Client: The target is a DUF3888 domain-containing protein from Planococcaceae. Its sequence, possibly a single domain, is: MRKIIFIFCMLLLPTDAHGILPKGTKENLLEDATKTNATERITRELLIEEAFLRSMSGEISNSIKDYYGEIWLYFLPRITKVTKNEAEDNFDVTVQVVTYQRAIMPPYGLETVTFRIPGYKVLNFQHKEIKEGDLPEDEFNLDVK

The site spans an exposed stretch from Y100 to P106, a hydrophobic patch around F75, and an acid-rich segment from E132 to D143. My starting antibody Fv is: VH: DVQLQESGPSLVKPSQTLSLTCSVTGDTSTKKARSWIRKFPGNRLEYMGYVYNKRNIYYNPSLKSRISITRDTSKNQYYLDLNSVTTEDTATYYCANTTFTYWGQGTLVTVSA VL: DIVLTQSPATLSVTPGNSVSLSCRASQSIGTDLHWYQQKSHESPRLLIKYANQLMSGIPSRFSGSGSGTDFTLSINSVETEDFGMYFCQQIRLDLVTFGGGTKLEIK

Here is the predicted structure of the unmutated complex.
């Protein structure tokens, strides 16, 4: 689950003796700018992760098919770990997905797969059966409109 | 106890949009898909689709040009919109949970001039 | 699409007798089949999940069998409360489909 970025610097709203704190005061502008920057950064990171995971859909599906011996569907993909291997100039990326065989219904598998990139070699595949109550929190927008 | 309840108009004119709400009580989990199913006169059941999140939505291909299934987590509600209805869309509409163990009461929608 | 064909369309039975309802799939679905009862003016009621797993609260006179393409719902010693519509449903694919139903009626 991605953390909610708190703008905990709700600065004291100083009111000078003769001023109202209209929208656009220095503290209001700083708060607005900080909040906007944090929100923009979170949105960008989520989009980059989504784009990366989408680009890997074939490799993810293939690793799942190799495990089960047949096609299973998945949802809730996420990146849980990224390690840069400086000596070899490559990355190990760990992806976690929830698999299902039928109509987004249980039984579910929680699959944790580590890929070496570039090349997409599967370094590790771990499987765990999970129940609906154990599904990872959805970090993508649950509200659909 | 989990309860699902459909609500919306019982009469819709041809060419308009049919809009229904599924309200869920007794289950606040966001980890569930909700499905829409309809039953035509003559007892034929048709699966319409489900919604889980923005990236996990399914529509019956026969409806995909006309259907939208959405959700609002703050209200624990799920919505069905079916555009450009005809009298052939007259049916009882149901919402159901992921495993089809809980169904709403159903709401009859008649499409008539 | 996976087509489910239920037979017979109507089954007339005297209470106390036993019946079997058939559901045939157009392709193998393993055991990914549910059975429902629907009485007049009620929502479908899940009786049996995954071909043969009786739901909690359903009388033991109901049972299911089959796998692959041929499935059977059996009702041992039909009671008057059992009359109504029975549907099979496959949940193998995202496109869930239902059979045309069997009406169980008093003979």
């Amino acid at each position: 689950m991605r953390k909610i970025i708190f703008i905990f610097c709700m600065l004291l709203l100083p009111t000078d003796a003769h001023g109202i704190l209209p929208k656009g005061t220095k503290e209001n502008l700083l708060e607005d700018a900080t909040k906007t920057n944090a929100t923009e950064r979170i949105t960008r990171e989520l989009l980059i992760e989504e784009a990366f995971l989408r680009s890997m859909s074939g490799e993810i599906s293939n690793s799942i098919k190799d495990y089960y011996g047949e096609i299973w569907l998945y949802f809730l993909p996420r990146i849980t770990k990224v390690t840069k291997n400086e000596a070899e100039d490559n990355f190990d990326v760990t992806v976690q997905v929830v698999t299902y065989q039928r109509a987004i219904m249980p039984p579910y598998g929680l699959e944790t797969v580590t890929f070496r990139i570039p090349g997409y070699k599967v370094l590790n595949f771990q499987h765990k059966e999970i129940k609906e109550g154990d599904l990872p929190e959805d970090e993508f927008n649950l509200d659909v409109k | 106890d989990v309860q699902l309840q459909e609500s919306g108009p019982s009469l819709v004119k041809p060419s308009q949009t049919l809009s229904l709400t599924c309200s869920v009580t007794g289950d606040t989990s966001t980890k569930k898909a909700r499905s829409w199913i309809r039953k035509f006169p003559g007892n034929r059941l048709e699966y319409m689709g489900y919604v889980y999140n923005k990236r996990n939505i399914y529509y019956n291909p026969s409806l995909k040009s006309r259907i939208s299934i959405t959700r609002d987590t703050s209200k624990n509600q799920y919505y069905l919109d079916l555009n450009s209805v005809t009298t052939e869309d007259t049916a009882t509409y149901y919402c159901a949970n992921t495993t089809f163990t809980y169904w709403g009461q159903g709401t009859l929608v008649t499409v008539s001039a | 699409d996976i087509v489910l064909t239920q037979s017979p369309a109507t089954l007339s039975v005297t209470p106390g007798n036993s019946v079997s309802l058939s559901c045939r799939a157009s392709q193998s679905i393993g055991t990914d089949l549910h059975w429902y009862q629907q009485k007049s003016h009620e929502s479908p009621r899940l009786l049996i999940k995954y071909a043969n797993q009786l739901m909690s609260g359903i009388p033991s006179r109901f049972s299911g069998s089959g796998s692959g393409t041929d499935f059977t719902l059996s009702i041992n010693s039909v009671e008057t409360e059992d009359f109504g519509m029975y549907f099979c449903q496959q949940i193998r694919l995202d496109l869930v489909t239902f059979g045309g139903g069997t009406k169980l009626e008093i003979k």

Consultant: Whether binding rises or falls is a computed prediction, as is every structure, and no measurement confirms either. Numbering is sequential along each chain. Binder residues carry VH or VL; the rest are the target's. Each variant is built on the baseline, the best design so far.

Client: Can VH Y52E, VH F100H and VL D32L be regarded as beneficial?

Consultant: No, they are predicted to be strongly detrimental. In the baseline, VH Y52 in CDR-H2 rests against F75 and L76, VH F100 in CDR-H3 meets M105, and VL D32 in CDR-L1 forms a salt bridge with R102. No reliable pose emerges, but polar replacements plausibly suit those hydrophobic partners poorly.

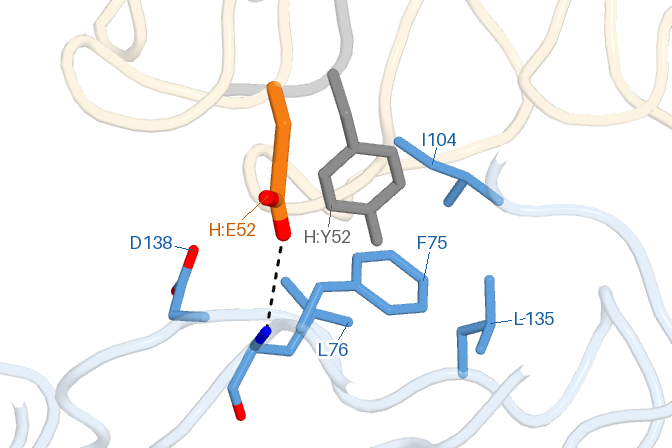
VH Y52E beside F75 and L76, with the old side chain gray, the new one orange and target residues blue. Here and below, any dashes link polar atoms that lie close in one sampled model; only those that persist from model to model count as bonds in the text.

Client: Is complex formation favoured or disfavoured by VH N56V, VH T99W and VL L93V?

Consultant: Neither; predicted binding is about the same. VH V56 still touches F75, VH W99 adds M105 to its P106 contact, and VL V93 gives up a faint touch on A103. The pose shifts, and gains and losses elsewhere may cancel.

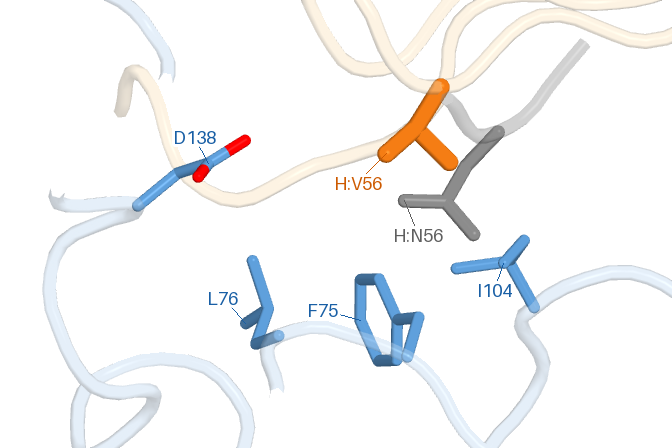
VH N56V near F75, L76 and I104.

Client: Say what VH Y52F, VH T99Y and VL R92A do to the interaction.

Consultant: They are predicted to loosen it. VH position 52 loses its hydroxyl, VH position 99 gains bulk beside P106, and VL position 92 sheds an arginine that only grazes the target. The binder's placement becomes uncertain, leaving the cause open.

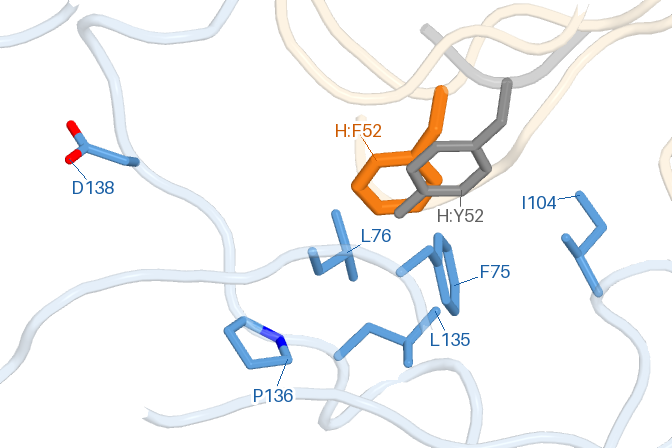
VH Y52F near F75, L76 and L135.

Client: What consequence do VH N56Y and VH I57P have for binding?

Consultant: Essentially none is predicted. VH Y56 trades F75 for L76 and P77, hydrogen bonding to the P77 backbone. VH P57 loses the isoleucine's contact with V144, and VH K31 loses its backbone bonds to G133 and L135, perhaps offsetting the gain.

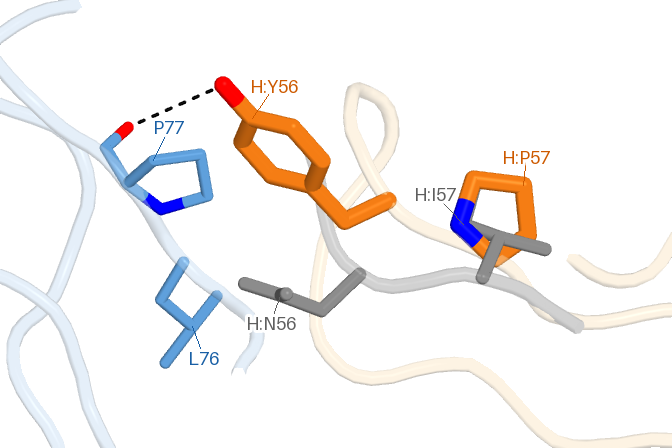
VH N56Y and VH I57P with L76 and P77, the old binder laid onto the new pose.

Client: Can VH Y52I and VL I91P be considered beneficial?

Consultant: No, they look highly detrimental in the prediction, which settles on no clear pose. The ring against F75 disappears, and proline may distort CDR-L3 where VL I91 lies against R102 and M105.

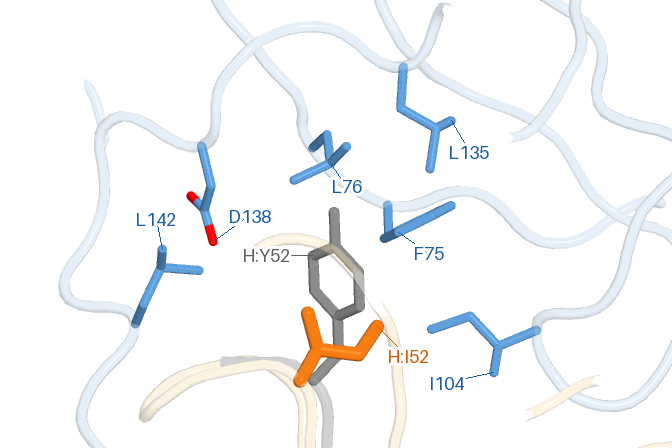
VH Y52I near F75 and L76, the variant laid onto the earlier pose.

Client: Do VH R55L, VL R92N and VL D94A favour or disfavour the complex?

Consultant: It is predicted to be heavily disfavoured, with no dependable pose. Leucine cannot replace VH R55's salt bridge to E50, nor alanine the hydrogen bond from VL D94 to the A103 backbone. Either loss could matter more than changing the peripheral VL R92.

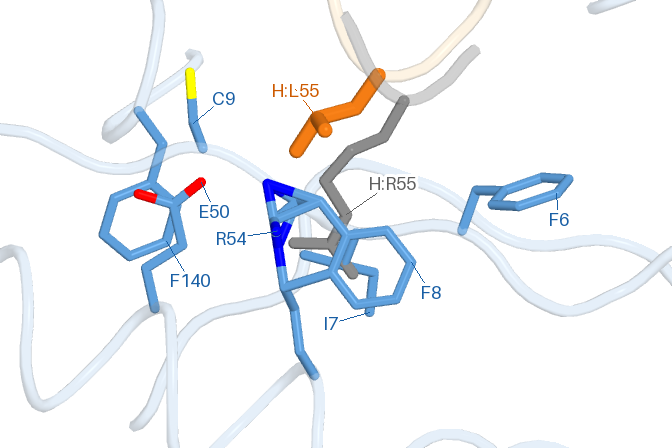
VH R55L near E50, R54 and F140.

Client: Say what VH Y52R, VL D32N and VL I91V do.

Consultant: They loosen the modelled interaction, and the pose is unresolved. A charge replaces the ring beside F75, the acid paired with R102 is neutralised, and the side chain against M105 shrinks. Their effects cannot be separated.

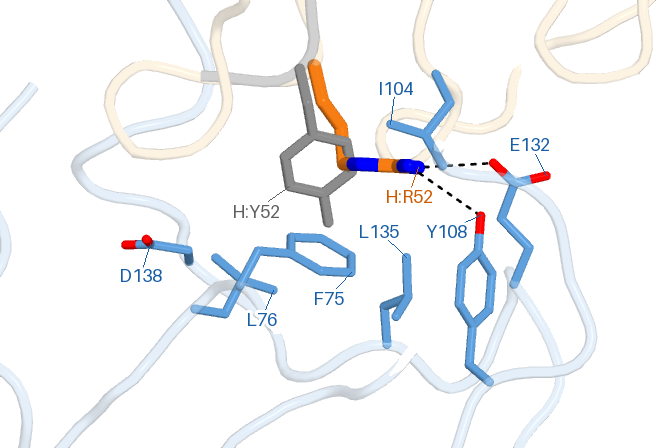
VH Y52R near F75, L76 and I104.

Client: What follows from VH Y50F and VH N56Y?

Consultant: Predicted binding becomes stronger, making this the new baseline. VH F50 keeps the I104 contact, while VH Y56 lies against F75 and adds a hydrogen bond to the L76 backbone. As the pose shifts, VH K54 pairs with D143 and VH R55 with D138. Tyrosine plausibly suits VH position 56 by offering both a ring and a hydroxyl, though it brings no net gain alongside VH I57P.

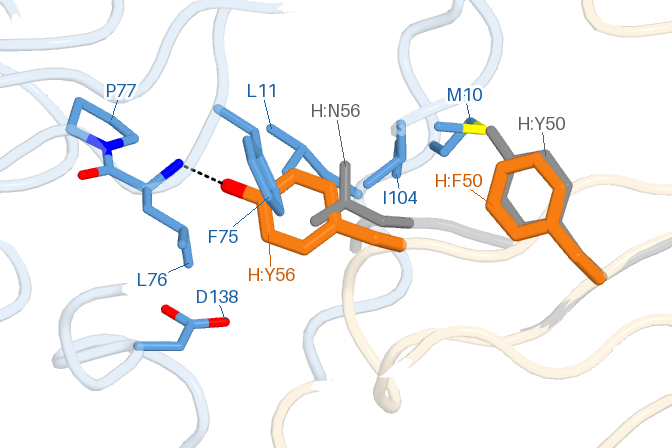
VH N56Y and VH Y50F near F75, L76 and I104, the old binder laid onto the new pose.

Client: Are VH R55Y and VH Y56G beneficial?

Consultant: No, they are predicted to be detrimental. VH Y55 touches D138 but lacks arginine's salt bridges to E50 and D138, and VH G56 hardly reaches F75 or L76. Both charge pairing and hydrophobic cover diminish, which probably explains the decline.

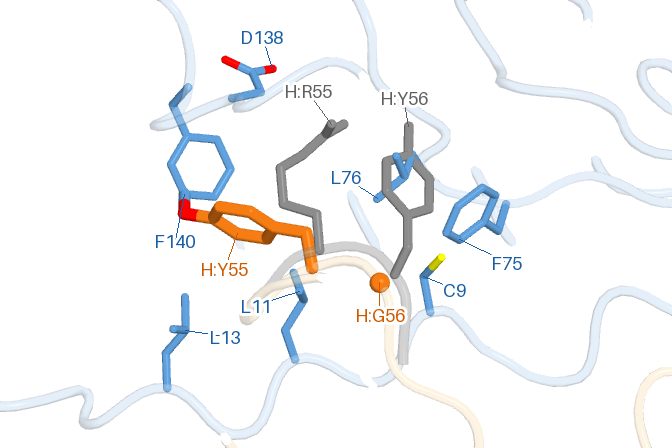
VH R55Y and VH Y56G near F75, L76 and D138, the old binder laid onto the new pose.

Client: Is the complex favoured by VH Y52F, VH R55E and VH I57L?

Consultant: It is sharply disfavoured in the prediction, and no convincing pose remains. VH I57 has no stable contact to lose, and VH F52 retains a ring. The likeliest problem is VH E55, an acid where E50 and D138 would repel it.

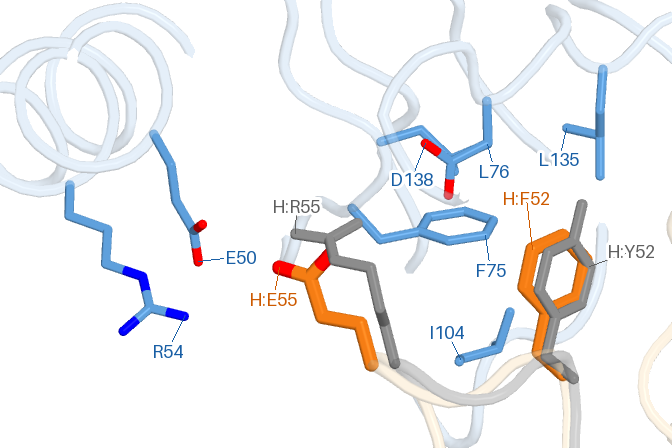
VH R55E and VH Y52F near E50, D138 and F75.

Client: Say what VH Y52F and VH T98Y do to the interaction.

Consultant: They are expected to loosen it. VH F52 keeps F75 and L135 and adds I104. In a shifted pose, VH Y98 leaves M105 for P106 and hydrogen bonds to E132. These contacts do not readily explain the loss.

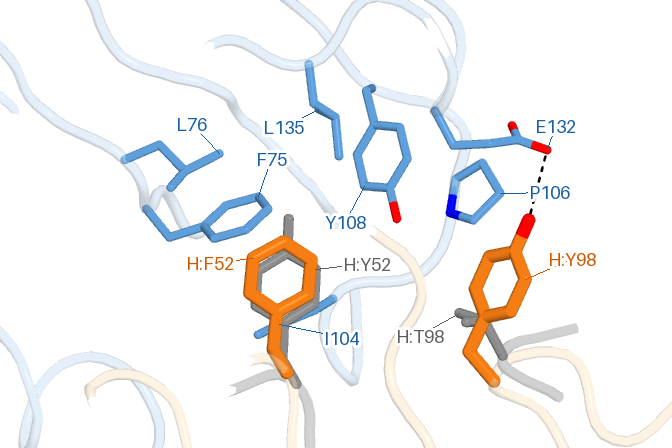
VH T98Y and VH Y52F near P106, E132 and F75.

Client: What consequence do VH K32Y, VH N53K and VL Y50F have?

Consultant: Predicted binding becomes much weaker, without a trustworthy pose. Each removes a group making a polar contact: VH K32 with E132, VH N53 with D138, and VL Y50 with the P106 backbone. Simply moving a positive charge along this acidic surface appears not to compensate.

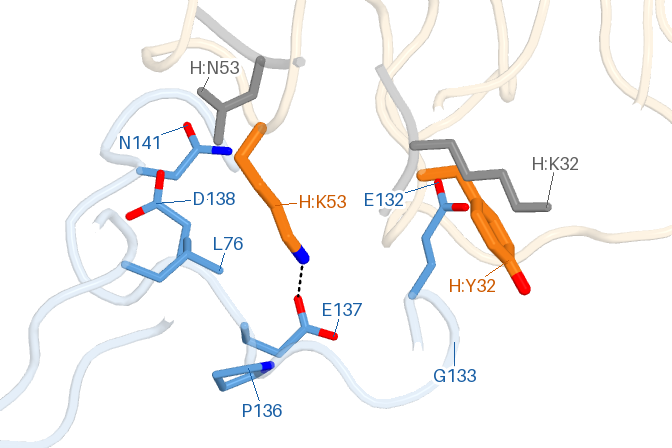
VH N53K and VH K32Y near D138 and E132.

Client: Can VH R55K, VH Y56F and VL D94H be regarded as beneficial?

Consultant: No, the prediction is severely detrimental. VH K55 loses both salt bridges, touching only N141. VH F56 keeps F75 but cannot bond to the L76 backbone. VL H94 swaps its A103 backbone bond for one to Y100. The pose shifts, also breaking salt bridges to E132 and E137.

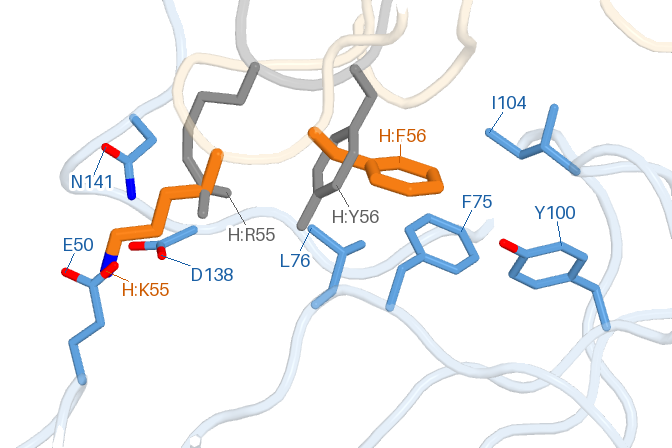
VH R55K and VH Y56F near E50, D138, F75 and L76.

Client: Do VH Y52V and VL D32W favour or disfavour complex formation?

Consultant: They are predicted to disfavour it greatly, and the binder cannot be placed with confidence. Valine may be too short to span F75 and L135, while tryptophan removes the salt bridge to R102 and could crowd it.

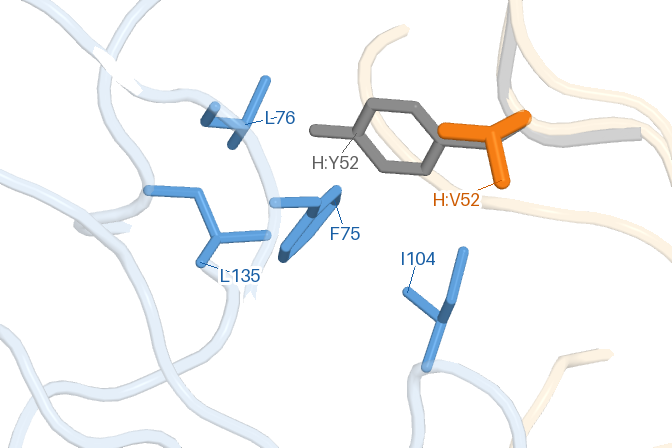
VH Y52V near F75 and L135, the variant laid onto the earlier pose.

Client: Say what VH F50Y, VH Y58F and VL D32I do.

Consultant: They tighten the predicted interaction, so this becomes the baseline. The restored VH Y50 touches A103 as well as I104, and VH position 58 makes no lasting contact either way. VL I32 still lies against R102, so that salt bridge appears dispensable. The pose shifts, bringing VL L93 onto I71 and L73 and VH T99 onto M105. Added hydrophobic contact may explain the gain, though no single mutation can be credited.

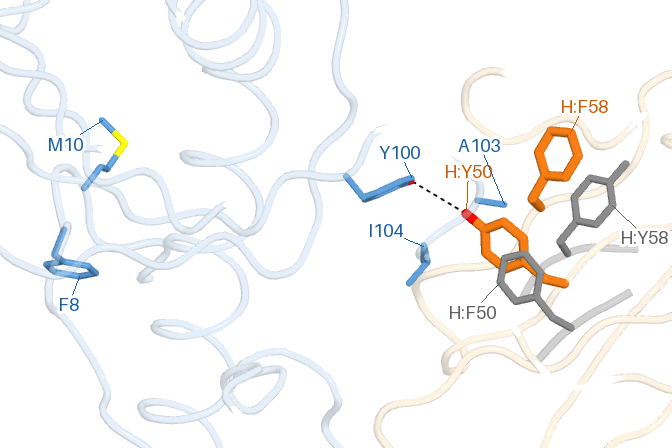
VH F50Y and VH Y58F with Y100, A103 and I104.

Client: What do VH K31I and VH K54S mean for binding?

Consultant: It is predicted to become far weaker, with no well-defined pose. VH K31 pairs with E137 and bonds to the L135 backbone, and VH K54 pairs with D143. Neutral replacements presumably cost the binder its grip on this acidic loop.

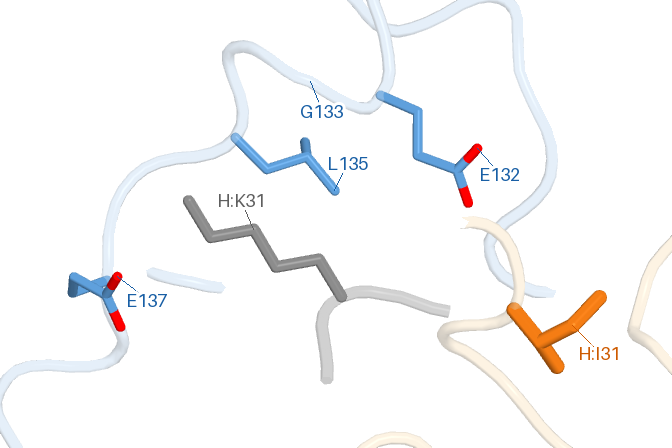
VH K31I near L135 and E137, the variant laid onto the earlier pose.

Client: Are VH R55K and VL D94F beneficial?

Consultant: No, they are predicted to be very detrimental. VH K55 keeps the E50 salt bridge but loses D138, F140 and N141, suggesting that arginine's broad, branched tip matters beyond its charge. VL F94 retains L73 but loses the hydrogen bond that aspartate now makes to Y100.

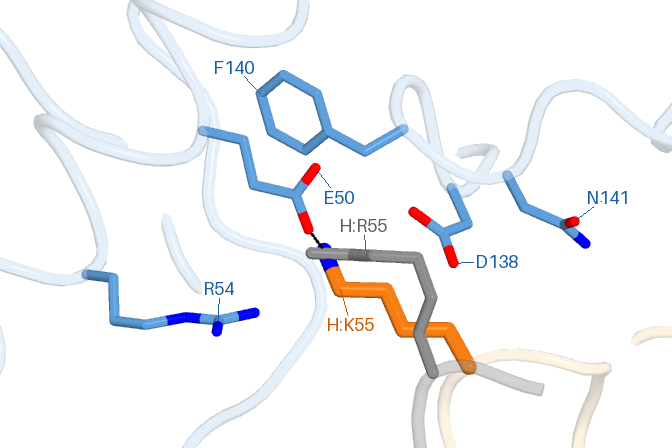
VH R55K near E50, D138, F140 and N141.

Client: Which design is best overall?

Consultant: The one carrying VH N56Y, VH Y58F and VL D32I. Its predicted binding is far better than the start's, although the interface is modelled with only moderate confidence. Its sequence is: VH: DVQLQESGPSLVKPSQTLSLTCSVTGDTSTKKARSWIRKFPGNRLEYMGYVYNKRYIFYNPSLKSRISITRDTSKNQYYLDLNSVTTEDTATYYCANTTFTYWGQGTLVTVSA VL: DIVLTQSPATLSVTPGNSVSLSCRASQSIGTILHWYQQKSHESPRLLIKYANQLMSGIPSRFSGSGSGTDFTLSINSVETEDFGMYFCQQIRLDLVTFGGGTKLEIK

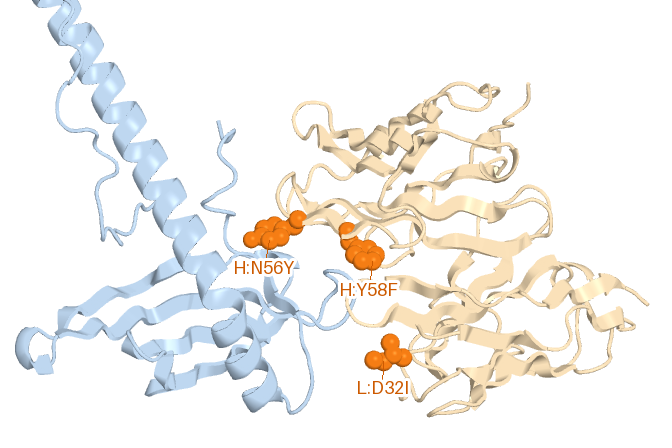
The final complex, with the target pale blue, the binder pale orange and side chains differing from the start as orange spheres.

Client: What does this target want from a binder?

Consultant: The predictions favour positive charges facing its acids: VH K31 for E137, VH K54 for D143, and VH R55 for E50 and D138, with VH N53 hydrogen bonding to D138. They favour tyrosines at VH positions 52 and 56 around F75, and close packing along R102 to M105 from VH Y50, VH F100, VL I32 and VL I91. VL L93 covers I71 and L73, while VL D94 bonds to Y100.

They argue against replacing VH Y52, VH R55 or VL D94, even conservatively, and against neutralising the lysines. Since mutations always come in groups here, each preference for a single position remains an inference.